# Reshaping a minibinder against a HicB antitoxin

A tryptophan sat on one of the target's helices, close to a tyrosine and a nonpolar loop, with acidic side chains farther along the surface. The target was a bacterial HicB family antitoxin from a type II toxin-antitoxin system, possibly a single domain of it, and its partner was an 88-residue helical minibinder.

Target: MPDLPAYAYRTSWSDRDGECVATCDEIPGLSGLAPTPGRAIEELEVTIRAWLDYLAAHGLPVPPPSAVPFRRHER

Starting binder: MRRVEEFFRRLEEIAERGRSEETAREMLRLADEFAEEIPADREEARRYIKSVKRMIRAWGDGKVDIGRQLIYFAVLRLIFLLRFAAEN

Folding the sequences together gives this model.
């Protein structure tokens, strides 16, 4: 899978939809739905990639990921 | 299916009017109408429409900062997926 920004994923069960729902903090409107949490994240990532391609095509800024702690090396 | 073309036109008209409780409710109603026409064996399309409805609902509630471009994108992607279903 091509590299996406390191977005913060969350998953939960939706009684209304009868499926697992994946969201990411950086793009609150997008979600992926599937029978399992892992598949829901995959569905979300497909949608995120299409959205980022849309943004690039329209010259709109890509949302940055949340601050993610990296292993520090020398500066 | 001529219903797909009508669905797209109606969604585009609603989206051009911008964000409001009314436009969000109209989009949700339209999505429900179209969902009933998706063949039962098209699981991917039926799951994706649920995702679109969640987005429209969140947008209309004003609980999240969703730009108009994201709504347009989601609607266009839904229509694209439904066109493939209609061809099969």

Every structure and binding outcome here was predicted by computer, and none came from an experiment. Each design made substitutions in the working design, the best binder up to that point, and was compared with it.

## 1. K63E

Binder K63, in a loop, had no lasting target contact. Reversing its charge was favored by the calculation, and K63E was kept. The glutamate only grazed target P28, but the binder shifted, bringing R47 against target L33 and P35 and breaking Q69's hydrogen bond to target Y54. The gain probably came from this repositioning.

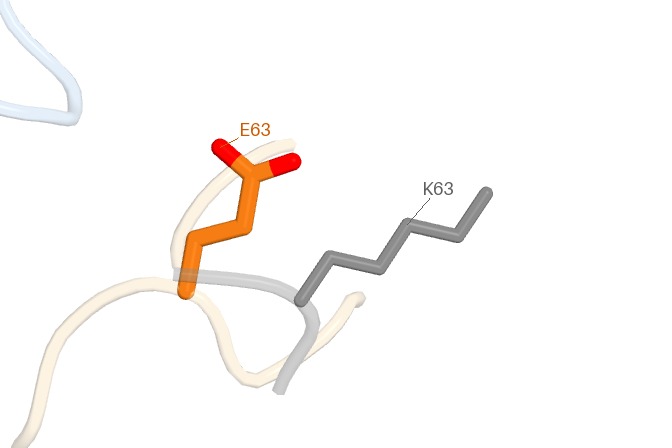
K63E, with no target residue near enough to draw; close-ups show old side chains in gray, new ones in orange and target residues in blue. The close-ups each come from a single predicted structure, whose polar contacts are dashed; a bond that most other predictions lack is treated as absent in the text.

## 2. M55F

On the binder's third helix, M55 rested against target G29. Phenylalanine was predicted to strengthen binding and was carried forward. It kept that contact, while binder I71 reached target W51 and L55. Glycine leaves the backbone exposed, which may have suited a flat ring.

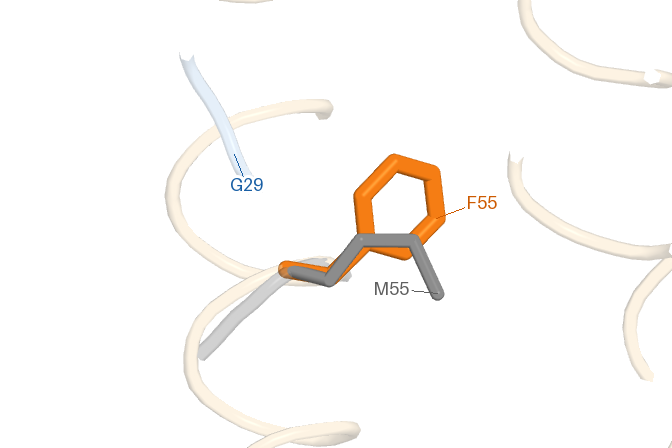
M55F beside target G29.

## 3. I79L

Binder I79, on the fourth helix, lay against target V46, T47 and A50. Leucine came out behind in the prediction. It held T47 and A50 but lost V46, and binder I71 left target L55. Isoleucine branches closer to the backbone, and that shape seemed to fit better.

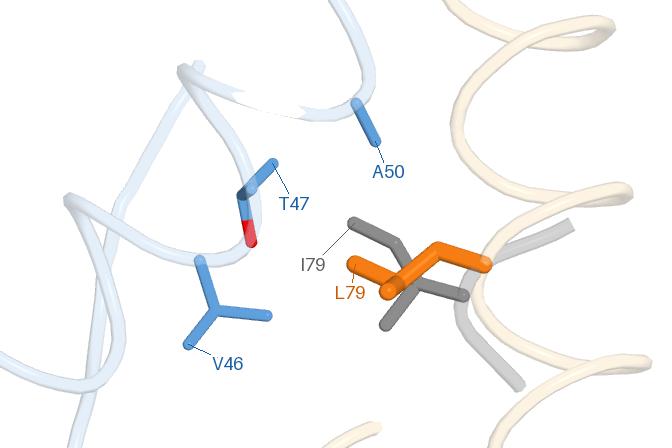
I79L with target V46, T47 and A50.

## 4. E16A

Binder E16, on the first helix, lay outside the interface. Alanine left predicted binding about the same and was not adopted. It made no lasting contact either.

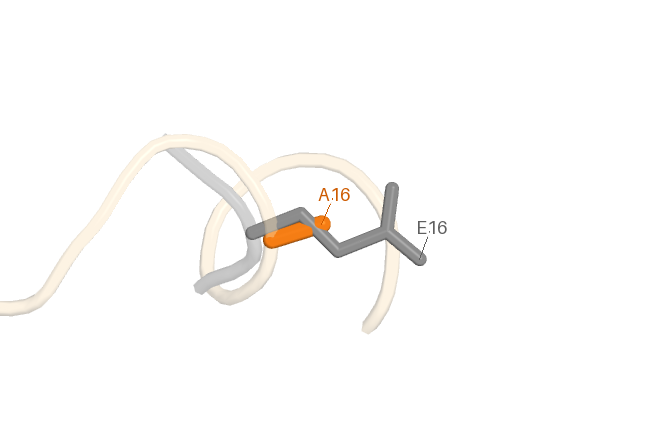
E16A, with no target residue in drawing range.

## 5. K50T + R83W

On the third helix, binder K50 hydrogen-bonded to the backbone of target D17, formed a salt bridge with E19 and leaned on D17 and L33. Binder R83, on the fourth, paired with target E43. Together the substitutions were strongly disfavored by the calculation, and no reliable pose emerged. Removing positive partners for the target's acids was a plausible cause, though neither substitution could be blamed individually.

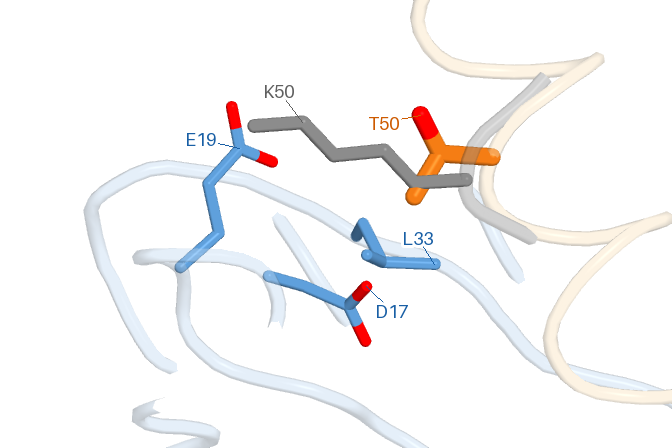
K50T with target D17, E19 and L33.

## 6. T23V + D32E

Binder T23 and D32, both on the second helix, had no stable target contacts. The pair was predicted to weaken binding greatly. Neither new residue engaged the target, yet the binder moved: R47 left target E19, L33 and P35, and Q69 regained its bond to target Y54. The contacts did not reveal what drove the move.

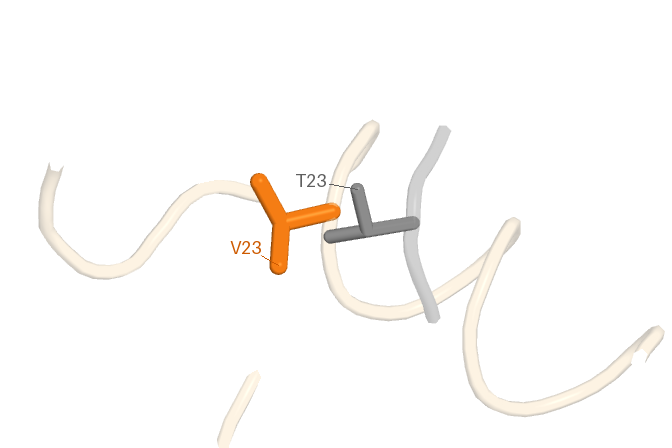
T23V, with no target residue close enough to show.

## 7. D41P + S51A

Binder D41 sat in a loop clear of the target, and S51, on the third helix, brushed target S31 and L33. This design came out ahead in the prediction, and both substitutions stayed. Their own contacts were unchanged, but binder Y48 gained a hydrogen bond to target E43, while binder Y72 let go of target I27 and P28. Proline may have stiffened the loop, or alanine steadied the helix; their effects were not separated.

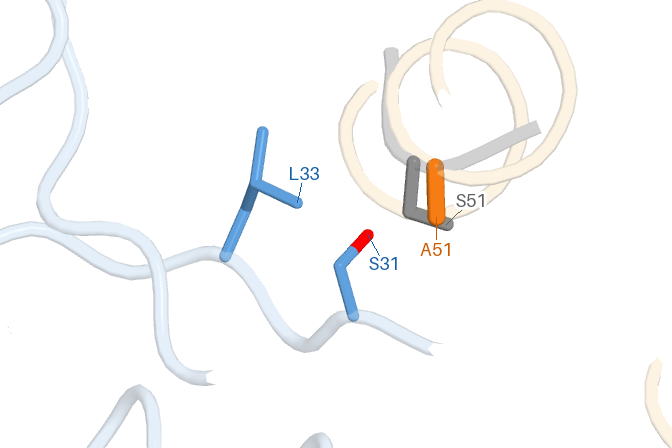
S51A beside target S31 and L33.

## 8. A74H

Binder A74, on the fourth helix, sat against target Y54. Histidine was expected to hurt badly. In a shifted pose it hydrogen-bonded to the backbone of target G29, binder Q69 bonded to Y54 again, and binder R68 left target W51. The larger, polar ring apparently tipped this binder into a poorer arrangement.

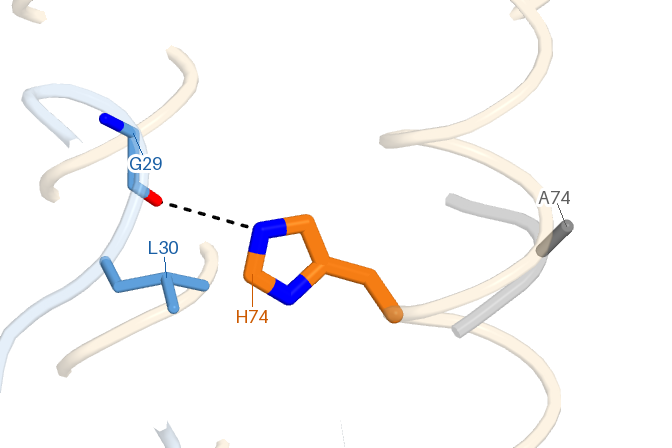
A74H with target G29 and L30, the old binder overlaid on the new pose.

## 9. Q69L

In the working design, Q69 on the binder's fourth helix had no lasting target contact. The calculation favored leucine, and it was retained. L69 made no steady contact either, but binder F55 now reached target L30 and W51, and binder V64 met target P28. Leucine cannot form the side-chain hydrogen bond to Y54 seen in the poorer poses, so it may have discouraged them.

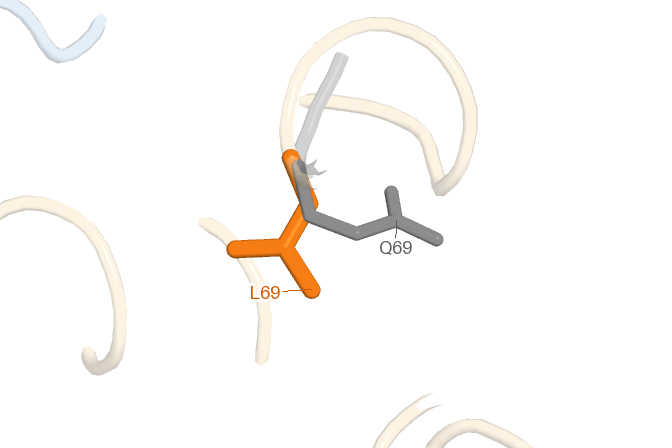
Q69L, with no target residue near enough to appear.

## 10. E37S

Binder E37, on the second helix, did not engage the target. Serine made no appreciable difference to the prediction and was set aside. It too stayed off the interface.

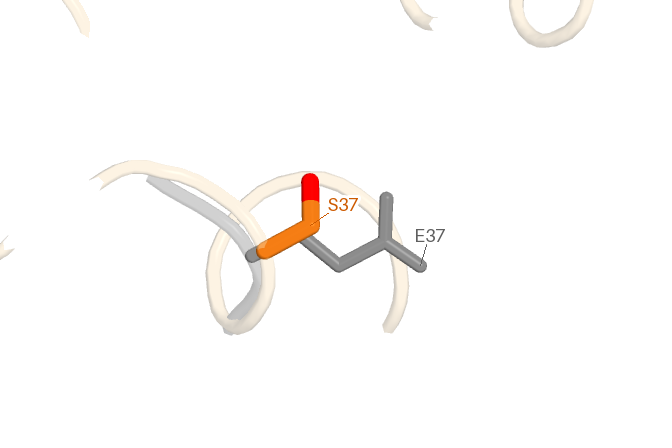
E37S, with no target residue within drawing distance.

## 11. G60L + R68Q

Binder G60, on the third helix, had no steady contact, while R68, on the fourth, lay against target W51. The pair came out roughly level in the prediction and was not kept. The leucine found no partner, and the glutamine only skimmed W51, hinting that arginine's contact was dispensable.

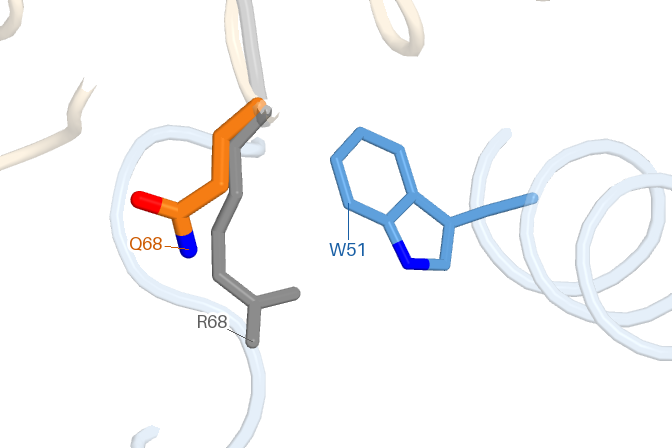
R68Q beside target W51.

## 12. E33D

Binder E33 was another second-helix residue without a lasting target contact. Aspartate was expected neither to help nor to hurt, so glutamate stayed. The shorter acid kept the charge and likewise found no partner.

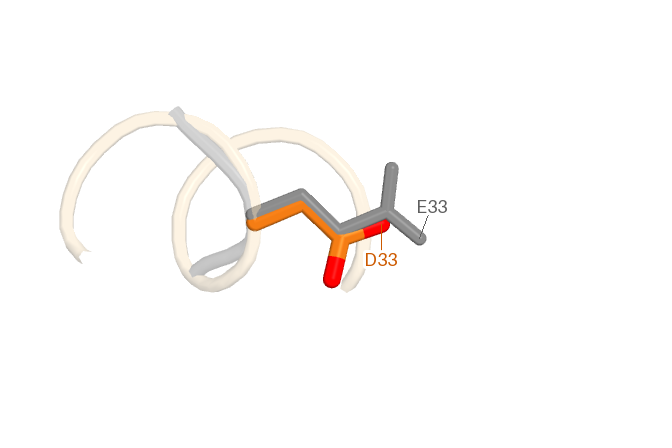
E33D, with no target residue close enough to draw.

## 13. F73G

Binder F73, on the fourth helix, had lain across target T47, A50, W51 and Y54 at the start, but by now had no steady contact. Glycine was predicted to weaken binding sharply. Binder Y48 lost its packing against target E43, and the binder's own E43 approached target E19, acid against acid. Swapping a large ring for flexible glycine probably undermined the helix or its support.

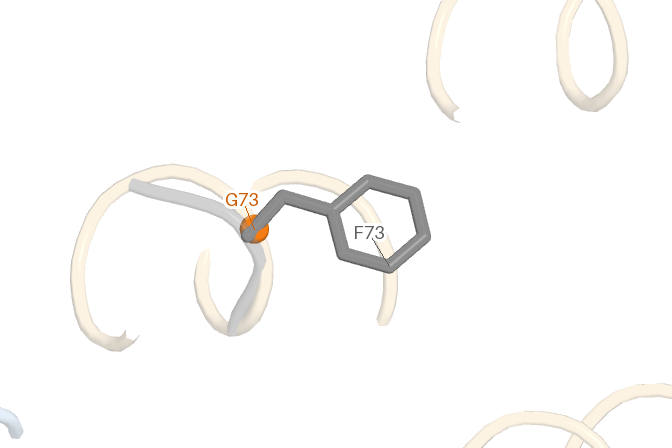
F73G, with no target residue in range.

## 14. A74H

Binder A74, still against target Y54, again became histidine, now with L69 present. Predicted binding hardly changed, and alanine was retained. Histidine stayed on Y54, though binder V75 lost its contact there. Only Q69L distinguished this from design 8, suggesting that leucine helped the pose withstand the ring.

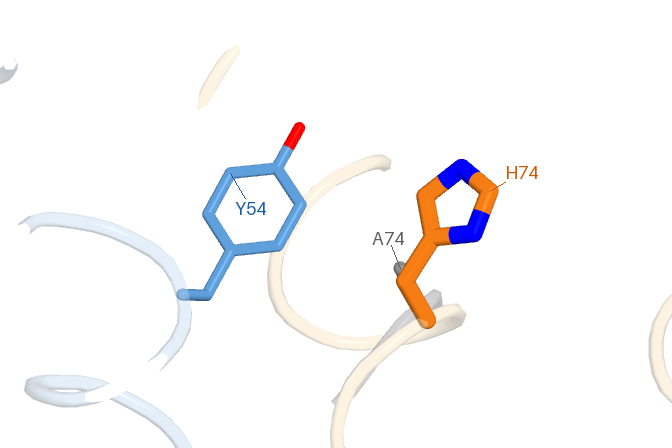
A74H beside target Y54.

## 15. R68Q

Binder R68, resting on target W51, became glutamine on its own. The calculation had no clear preference, and the working design stood. Glutamine again only brushed the tryptophan, supporting the idea that this contact contributed little.

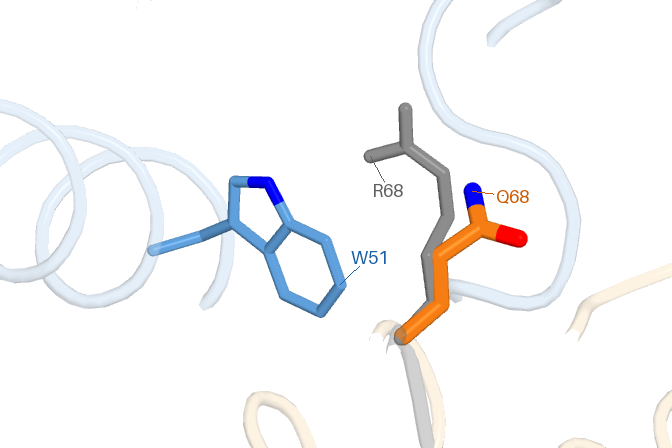
R68Q next to target W51.

## 16. K50R

Binder K50 linked the backbone of target D17, the charge of E19 and the side chain of L33. Arginine was disfavored by the calculation. It preserved the salt bridge and lay against D17 and L33, but lost the backbone hydrogen bond. Charge alone seemed insufficient, with lysine's compact tip better placed to serve both partners.

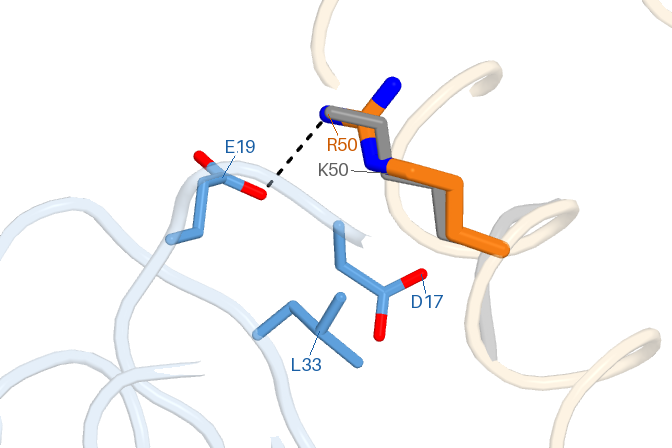
K50R with target D17, E19 and L33.

## 17. R68Q + A74H

Binder R68 and A74 touched target W51 and Y54, respectively. Replacing both left the prediction about even, and neither substitution was adopted. Glutamine grazed W51 and histidine lay on Y54, while binder I79 gained target V46 and binder V75 lost Y54. Substitutions that were neutral separately remained so together.

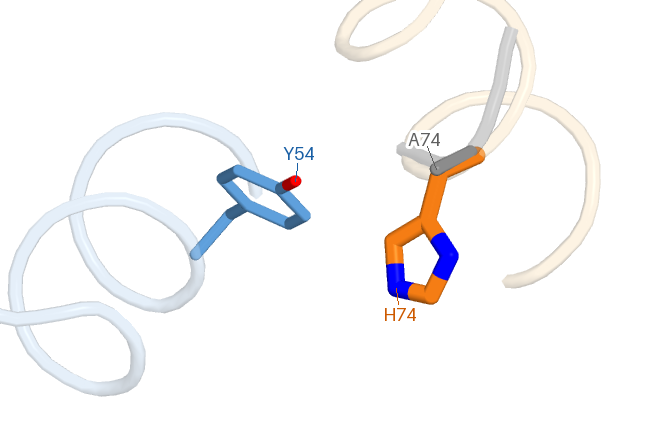
A74H next to target Y54.

## 18. F55L

Binder F55 spanned target G29, L30 and W51. Leucine came out far behind in the prediction. It reached only G29, binder V64 lost target P28, and binder Y48 lost target E43, although binder Y72 picked up target I27, P28 and G29. Since methionine had also been less favored, this spot seemed to call for a broad aromatic face.

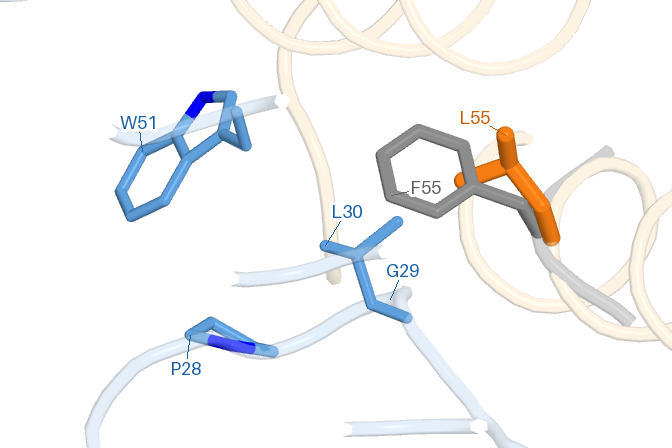
F55L with target P28, G29, L30 and W51.

## 19. R54H

On the third helix, binder R54 formed a salt bridge with target D17 and lay along V21 and L33. Histidine was expected to hurt binding. It kept the nonpolar contacts but offered D17 only a hydrogen bond. Being mostly uncharged at neutral pH, it was probably a poorer partner for the acid.

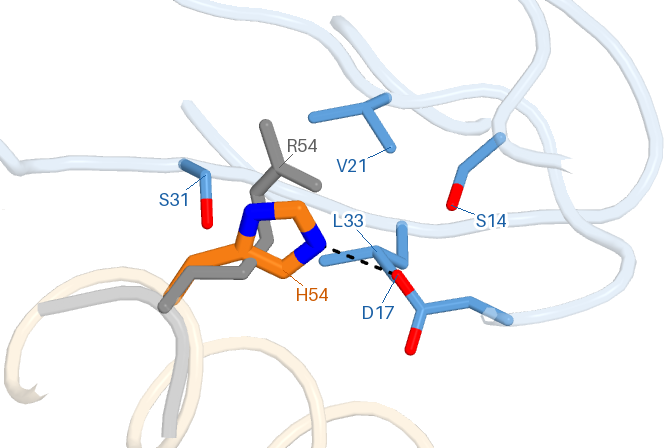
R54H with target S14, D17, V21, S31 and L33.

## What the target wanted

The best binder overall was design 9, carrying D41P + S51A + M55F + K63E + Q69L. It came out far ahead of the start in the prediction, with a confidently modelled interface.

Final binder: MRRVEEFFRRLEEIAERGRSEETAREMLRLADEFAEEIPAPREEARRYIKAVKRFIRAWGDGEVDIGRLLIYFAVLRLIFLLRFAAEN

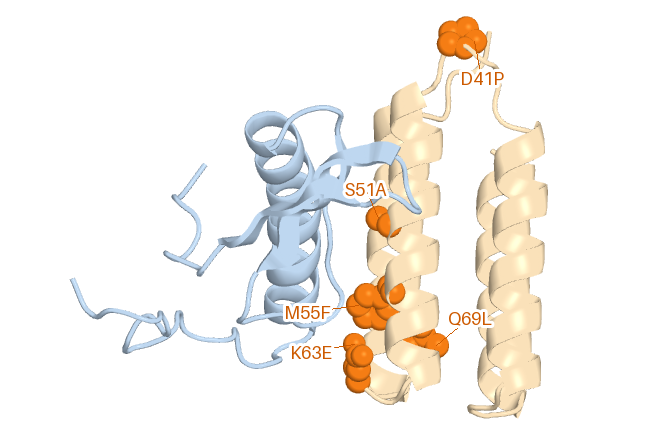
The final complex, with the target in pale blue, the binder in pale orange and side chains that differ from the start as orange spheres.

Around target W51, the predictions favored nonpolar cover. Binder position 55 did best with an aromatic ring spanning target G29, L30 and W51, and position 79 preferred isoleucine to leucine against target T47 and A50. Binder I71, Y72 and V75 filled out this patch, though they were never varied.

At target D17 and E19, the predictions favored long, positive side chains that could also lie across L33: lysine at binder position 50 and arginine at 54. Binder R47 added a salt bridge to E19, and binder Y48 and R83 engaged target E43, although none of these was tested alone.

With little or no direct contact, glutamate at binder position 63 and leucine at 69 were also favored, apparently by settling the pose. Position 68 tolerated glutamine, and 74 tolerated histidine once L69 was present. The predictions argued against glycine at 73, giving up the ring at 55, losing the charge at 54 or the backbone bond at 50, and assuming that residues outside the interface were free to change.